# Designing a minibinder against a Leotiomycetes tail fiber protein

The binder covers a surface made of a helix, the loop leading into it and a nearby strand, where exposed hydrophobic side chains lie beside charged ones. This surface belongs to a tail fiber protein from Leotiomycetes, and the binder is a helical miniprotein of 66 residues.

Target sequence: MIVIGEGINGTIAEDARASLDEVIDQLRAEGRLEAGQETTHETLKWTTETIRAAGDFEKTVNLKPLETLGVTTGQGNMKGNIKWTGPIVYHDVLPDPPTYQQIAPGYEVIGILALGTLQLPEIGESGKKEISSGSVAYFRGSDPVVYRSCGGGRGILFYISI

Starting binder sequence: RKFKKNEELLEEIFAAASTSVDEFEKILAKVRENPDEFFEDEEDEDDEEAIEELAVEIWQEYRRRQ

Modelled complex:
Amino acid sequence: MIVIGEGINGTIAEDARASLDEVIDQLRAEGRLEAGQETTHETLKWTTETIRAAGDFEKTVNLKPLETLGVTTGQGNMKGNIKWTGPIVYHDVLPDPPTYQQIAPGYEVIGILALGTLQLPEIGESGKKEISSGSVAYFRGSDPVVYRSCGGGRGILFYISI
Amino acid sequence: RKFKKNEELLEEIFAAASTSVDEFEKILAKVRENPDEFFEDEEDEDDEEAIEELAVEIWQEYRRRQ
Repeated sequence: MIVIGEGINGTIAEDARASLDEVIDQLRAEGRLEAGQETTHETLKWTTETIRAAGDFEKTVNLKPLETLGVTTGQGNMKGNIKWTGPIVYHDVLPDPPTYQQIAPGYEVIGILALGTLQLPEIGESGKKEISSGSVAYFRGSDPVVYRSCGGGRGILFYISI
Repeated sequence: RKFKKNEELLEEIFAAASTSVDEFEKILAKVRENPDEFFEDEEDEDDEEAIEELAVEIWQEYRRRQ
């Protein structure tokens, strides 16, 4: 199950997306965005723009939608529990057969803040979903994740620790 | 690009920092106000790209220490 939440202003998300262009172009030129058997994405160095995007998200985030995942948010105190992994770019080609991934420990929520249009992975029985730049998607870390076709999308990945 | 790490100044930043994106802006402001405390090369002291890159590195270090 994927829950779509409010994210950040699309202009801020596009600035953050653009700030990653040079490093992504270099990774692509080096063949590093082709399919690997062990990974579906590359973790990228933070930029000023991606830091600011993450910060704007923290200022405005409403975690009430996580109740749909069966997560108790408390009285909104979950904002301090956001653990940013960093900016990511999905590989242009994903593994075949699809890679199953499960996040340990089993109580965390995974979030992806979209930088540009982002095609989400299939999670459980959810179909393919696409979210607009600046939107956020949430899913449980315990749900099986199947990456079939995410082709070069960018985001900022984080966990919410309960 | 080479810069010096002033541990006393970093500890002041980390002690005063909040847990938000405001920490990055405070770090950036601190580097801009005290470039001679952070850079070994004087030509980097007024290079805005170098200042921003350093602020990002300090911010990442702050997050690692949490």

All structures and binding effects described here are computed, not measured. The starting design faces the target with helices 2 and 4 and is our first lead. Each mutant is made from the current lead and compared with it.

Mutant 1. Binder Glu52 to Asp shortens an acidic side chain in helix 4 that grazes target Thr48. The substitution is predicted to be tolerated, without gain, and the lead stays. The mutant cannot be placed reliably on the target, but so marginal a contact probably leaves little to lose.

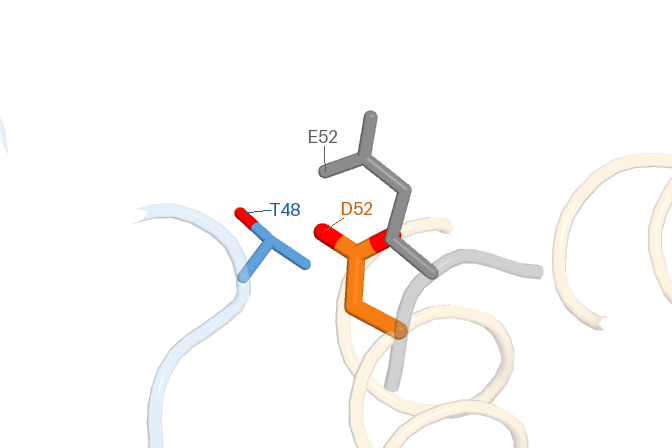
Binder Glu52 to Asp beside target Thr48, with the old side chain gray, the new one orange and the target residue blue. Each close-up shows one of several predicted models, with close polar atoms joined by dashes; the text follows the consensus of the predictions, so the two can differ.

Mutant 2. The binder takes Phe24 to Asn, Glu57 to Leu and Arg63 to Trp. Phe24, in helix 2, rests on target Thr48 and Ile51. In helix 4, Glu57 has no lasting partner, while Arg63 hydrogen-bonds to the backbone of target Trp84. Computed binding goes down. The new contacts are uncertain, though a small amide is plausibly a poor replacement for a ring covering nonpolar surface.

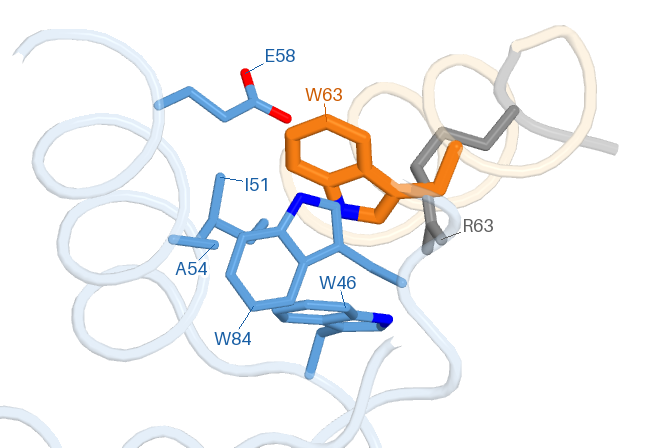
Binder Arg63 to Trp, overlaid on the earlier pose, near target Trp46, Ile51, Glu58 and Trp84.

Mutant 3. Phe24 to Asp, Val56 to Thr and Trp59 to Met alter binder residues that all meet target Ile51. Val56 and Trp59, in helix 4, also lie against target Trp46. The combination is expected to reduce affinity. No dependable arrangement emerges, perhaps because charge and polarity enter a hydrophobic cluster just as its aromatic rings leave.

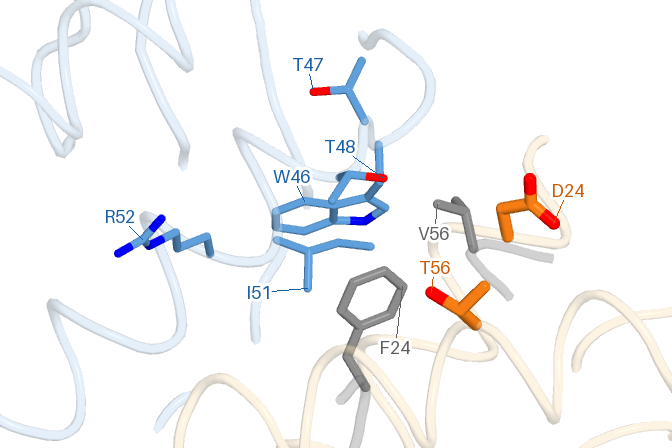
Binder Val56 to Thr and Phe24 to Asp, with target Trp46, Thr48, Ile51 and Arg52.

Mutant 4. Binder Ser20 to His, Phe24 to Gln and Glu57 to Asp come together. Ser20, in a loop, brushes target Glu58, Phe24 covers target Thr48 and Ile51, and Glu57 makes no regular contact. The result is computed to be unfavorable. The geometry is unresolved, and loss of the ring is a likely but unisolated cause.

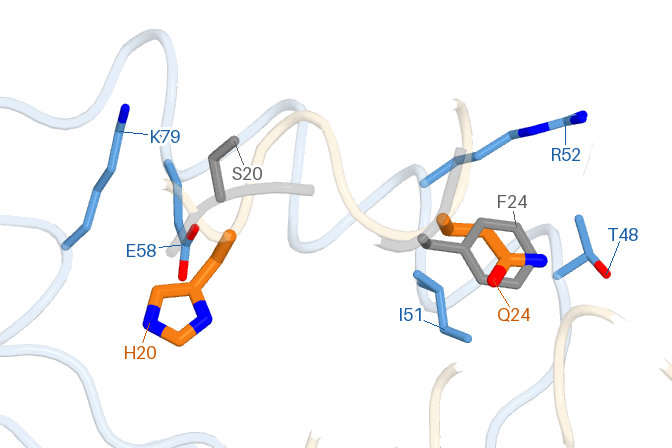
Binder Phe24 to Gln and Ser20 to His, with target Thr48, Ile51, Glu58 and Lys79.

Mutant 5. Binder Arg63 to Phe removes the group that donates a hydrogen bond to the backbone of target Trp84. Computed binding is essentially unchanged, and the lead keeps Arg. Phe finds no steady partner, suggesting that this hydrogen bond contributes little in the starting design.

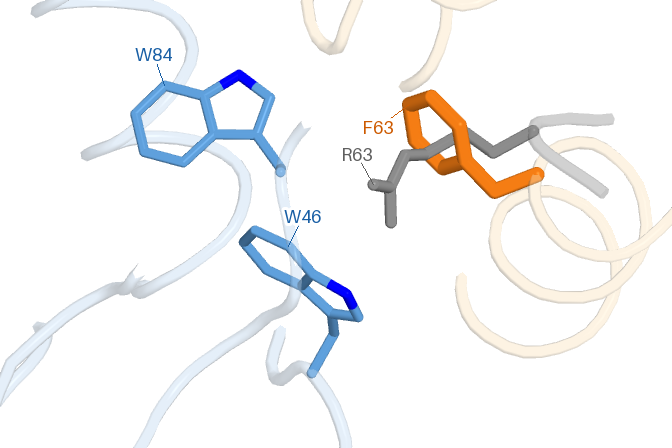
Binder Arg63 to Phe near target Trp46 and Trp84.

Mutant 6. The binder substitutions are Val21 to Ile, Trp59 to Glu and Arg63 to Tyr. Loop residue Val21 sits against target Gly55, Trp59 against target Trp46 and Ile51, and Arg63 reaches target Trp84. The set is predicted to be damaging. Its contacts cannot be assigned, but burying a carboxylate where the indole lay would probably be costly.

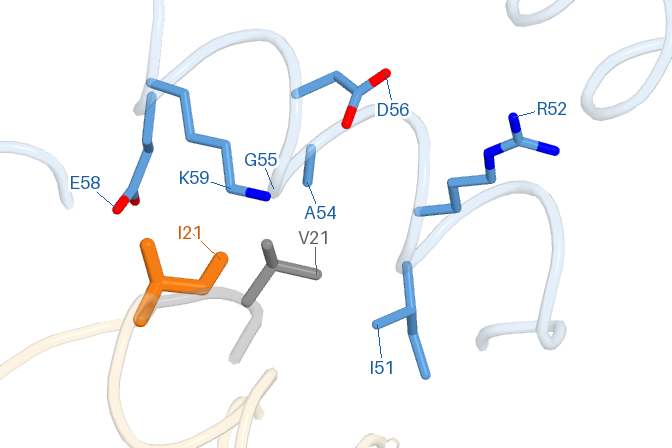
Binder Val21 to Ile among target Ile51, Arg52, Gly55 and Lys59.

Mutant 7. Binder Val21 to Ile now accompanies Phe24 to Tyr and Glu25 to Ala. Val21 and Phe24 lie along the target helix, and Glu25 forms a salt bridge with target Arg52. Predicted affinity falls. With no trustworthy placement, we can only suspect the missing salt bridge or the added hydroxyl near nonpolar surface.

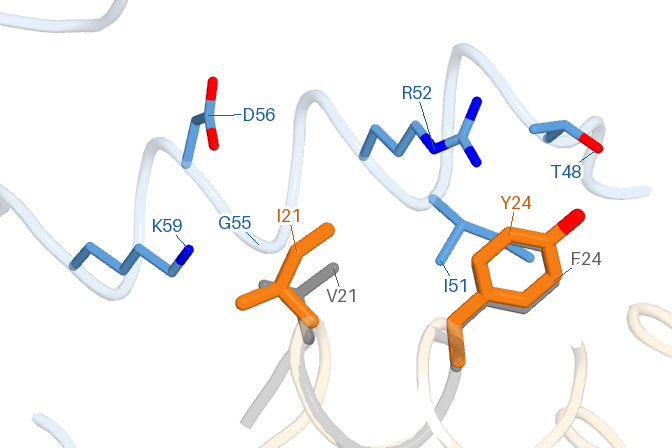
Binder Val21 to Ile and Phe24 to Tyr, overlaid on the earlier pose, with target Thr48, Ile51, Arg52 and Gly55.

Mutant 8. Binder Lys30 to Leu changes a helix 2 residue with no persistent target contact. Computed binding goes up sharply, and this mutant becomes the current lead. Leu does not engage the target either, but the binder shifts. Its Phe24 gains packing against target Arg52, its Glu52 settles on target Thr48, and its Glu23 approaches the like charge of target Glu58. Binder Val21 leaves target Gly55, while target Trp46 loses its packing with binder Val56 and its backbone hydrogen bond with binder Gln60. Leucine may act indirectly, by stabilizing the helix or adjusting the binder's internal packing.

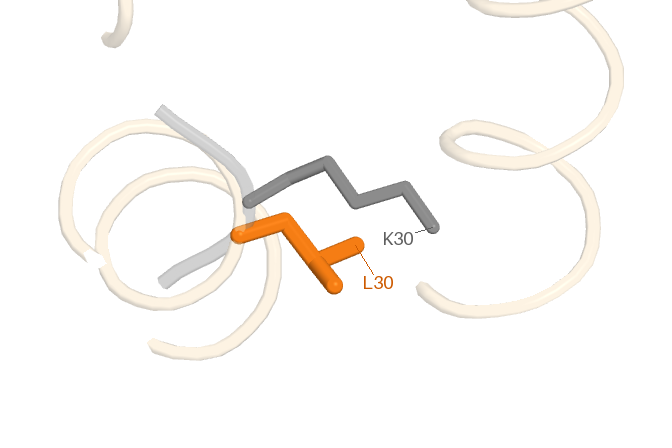
Binder Lys30 to Leu, with no target residue near enough to draw.

Mutant 9. Glu52 to Leu, Val56 to Glu and Arg63 to Val all fall in binder helix 4. In the current lead, Glu52 touches target Thr48, Val56 touches target Ile51, and Arg63 now forms a salt bridge with target Glu58. These substitutions are expected to reduce affinity greatly. No clear binding mode results. A charge facing Ile51 and the loss of the ion pair could both contribute.

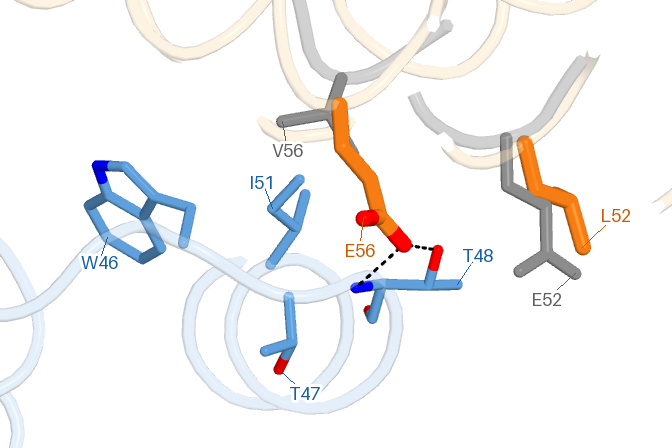
Binder Val56 to Glu and Glu52 to Leu, with target Trp46, Thr47, Thr48 and Ile51.

Mutant 10. The binder receives Val21 to Asp, Pro35 to Ala and Glu57 to Leu. Val21 skims target Lys59, and the other two have no stable target contact. The trio is predicted to be advantageous and joins Leu30 in the current lead. Asp21 also only skims Lys59, so contacts do not explain the gain. Longer-range attraction to that lysine, or a more regular helix 2 without proline, might help.

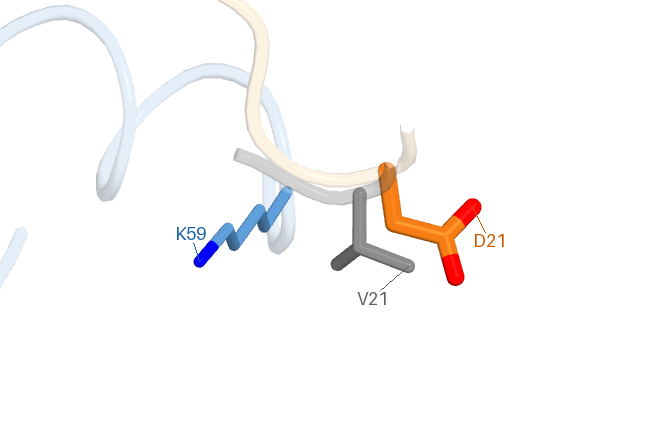
Binder Val21 to Asp beside target Lys59.

Mutant 11. Binder Glu8 to Pro affects a helix 1 position that does not engage the target. It is predicted to be tolerated but is not carried forward. Proline likewise makes no lasting contact, which may explain the neutral result despite its tendency to disturb helices.

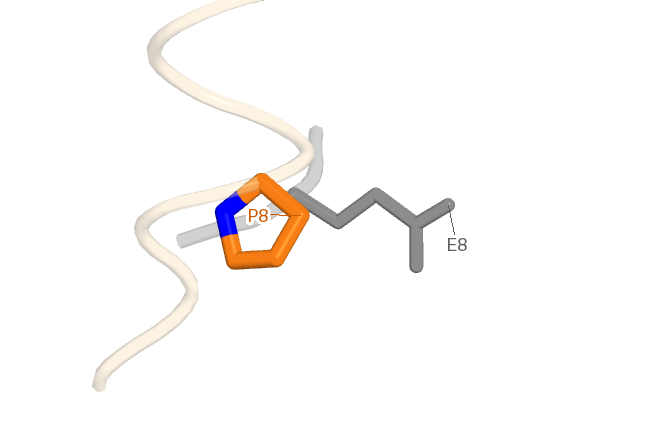
Binder Glu8 to Pro, with no target residue within drawing range.

Mutant 12. Binder Leu28 to Lys is combined with Val56 to Ser and Arg63 to Asn. Leu28, in helix 2, lightly touches target Arg52. Val56 meets both target Trp46 and Ile51 in the current lead, and Arg63 pairs with target Glu58. The outcome is computed to be strongly unfavorable. The new interface is undefined, but lost hydrophobic packing, a broken salt bridge and repulsion from Arg52 are all possible causes.

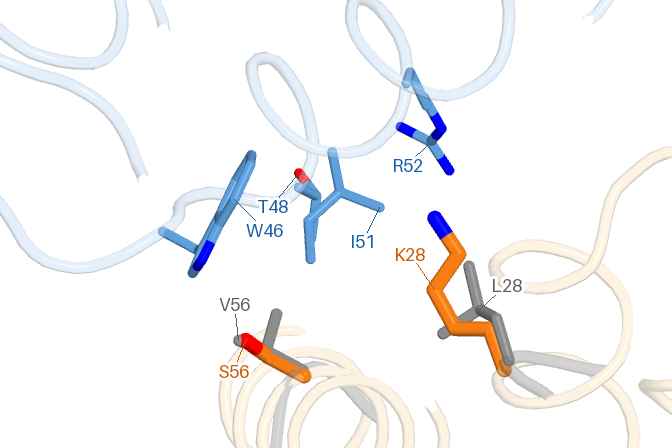
Binder Val56 to Ser and Leu28 to Lys, overlaid on the earlier pose, with target Trp46, Ile51 and Arg52.

Mutant 13. Here the binder carries Phe24 to Ser, Val56 to Tyr and Gln60 to Ile. Phe24 spans target Thr48, Ile51 and Arg52, Val56 meets target Trp46 and Ile51, and Gln60 leans on that same tryptophan. Computed binding drops steeply. No credible complex is obtained, possibly because Ser leaves a gap while Tyr crowds a space suited to valine.

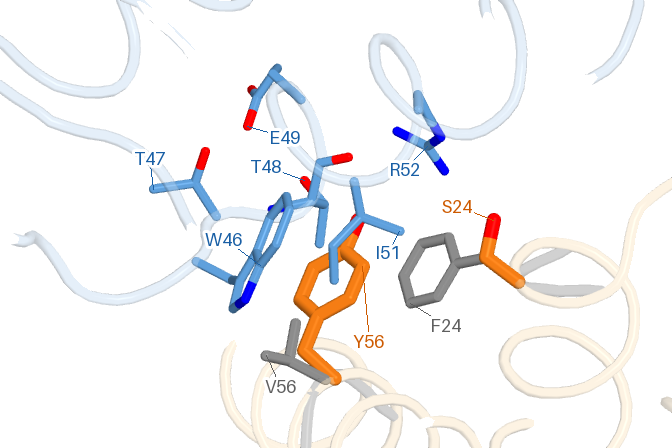
Binder Val56 to Tyr and Phe24 to Ser, overlaid on the earlier pose, with target Trp46, Thr48, Ile51 and Arg52.

Mutant 14. Binder Trp59 to Phe shrinks the aromatic side chain lying across target Trp46 and Ile51. This single substitution is predicted to be severely damaging. Phe keeps Ile51 but loses Trp46, and binder Glu23 moves away from target Glu58. The larger indole appears necessary to bridge both hydrophobic residues.

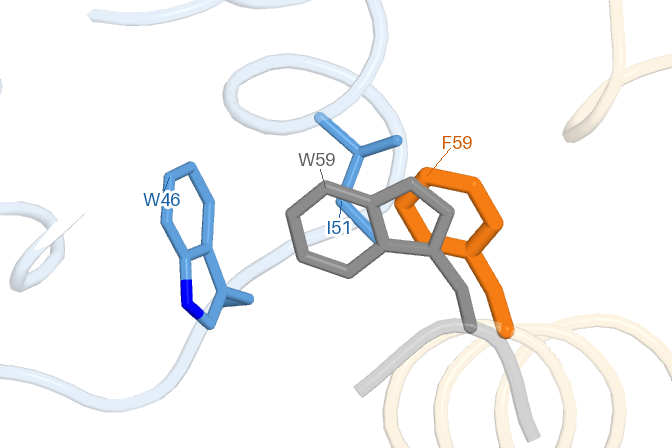
Binder Trp59 to Phe with target Trp46 and Ile51.

Mutant 15. The substitutions are binder Asp22 to Ser, Phe24 to Trp and Val56 to Met. Loop residue Asp22 forms a salt bridge with target Lys59, Phe24 covers target Thr48, Ile51 and Arg52, and Val56 contacts target Trp46 and Ile51. A large loss of affinity is expected. Ser22 hydrogen-bonds to Lys59, Trp24 misses Arg52, and Met56 trades Trp46 for target Thr47 and Thr48. Binder Glu52 also loses Thr48. The bulkier side chains may fit less well, and the ion pair is gone.

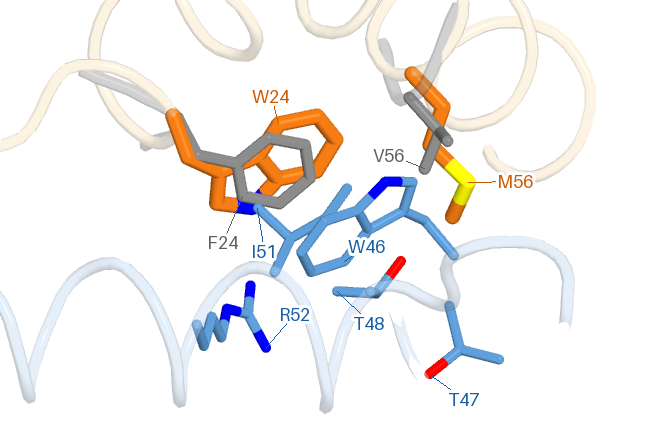
Binder Val56 to Met and Phe24 to Trp, with target Trp46, Thr47, Thr48, Ile51 and Arg52.

Mutant 16. Binder Asp22 to Ser comes with Phe24 to Leu and Gln66 to Tyr. Asp22 pairs with target Lys59, Phe24 lies on the target helix, and the backbone of terminal Gln66 hydrogen-bonds to target Lys83. Computed binding goes down heavily. The placement is doubtful, but losing the salt bridge and the flat ring offers a reasonable explanation.

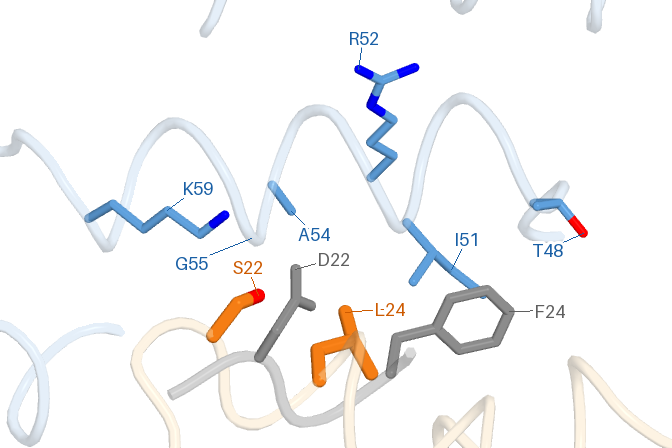
Binder Phe24 to Leu and Asp22 to Ser, with target Thr48, Ile51, Arg52 and Lys59.

The best design overall is mutant 10, carrying Val21 to Asp, Lys30 to Leu, Pro35 to Ala and Glu57 to Leu. It is predicted to bind far better than the start, through a confidently modelled interface.

Final binder sequence: RKFKKNEELLEEIFAAASTSDDEFEKILALVRENADEFFEDEEDEDDEEAIEELAVLIWQEYRRRQ

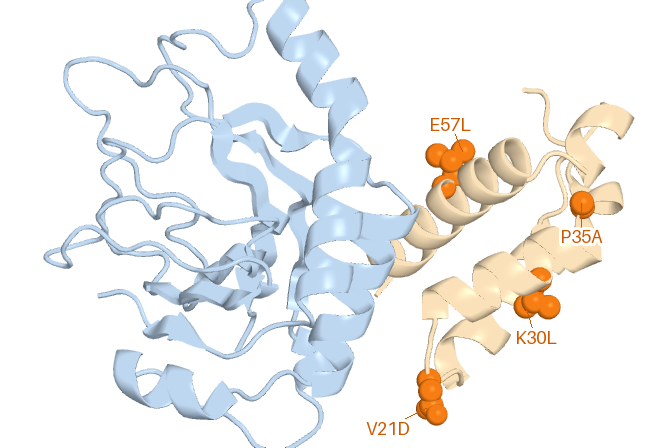
The final complex, with the target pale blue, the binder pale orange and side chains that differ from the start as orange spheres.

For this target, the predictions favor a closely fitted hydrophobic cluster. Binder Trp59 and a compact Val56 cover target Trp46 and Ile51, while binder Phe24 covers target Thr48, Ile51 and Arg52. The case for Trp59 is firmest, since the other two change only in combinations. Around them, binder Asp22, Glu25 and Arg63 pair with target Lys59, Arg52 and Glu58, respectively, although no mutant isolates the value of these salt bridges.

The predictions argue against making the cluster polar or charged, or changing the size of its side chains. They favor preserving it and adjusting positions with little or no target contact, most clearly with leucine at binder position 30.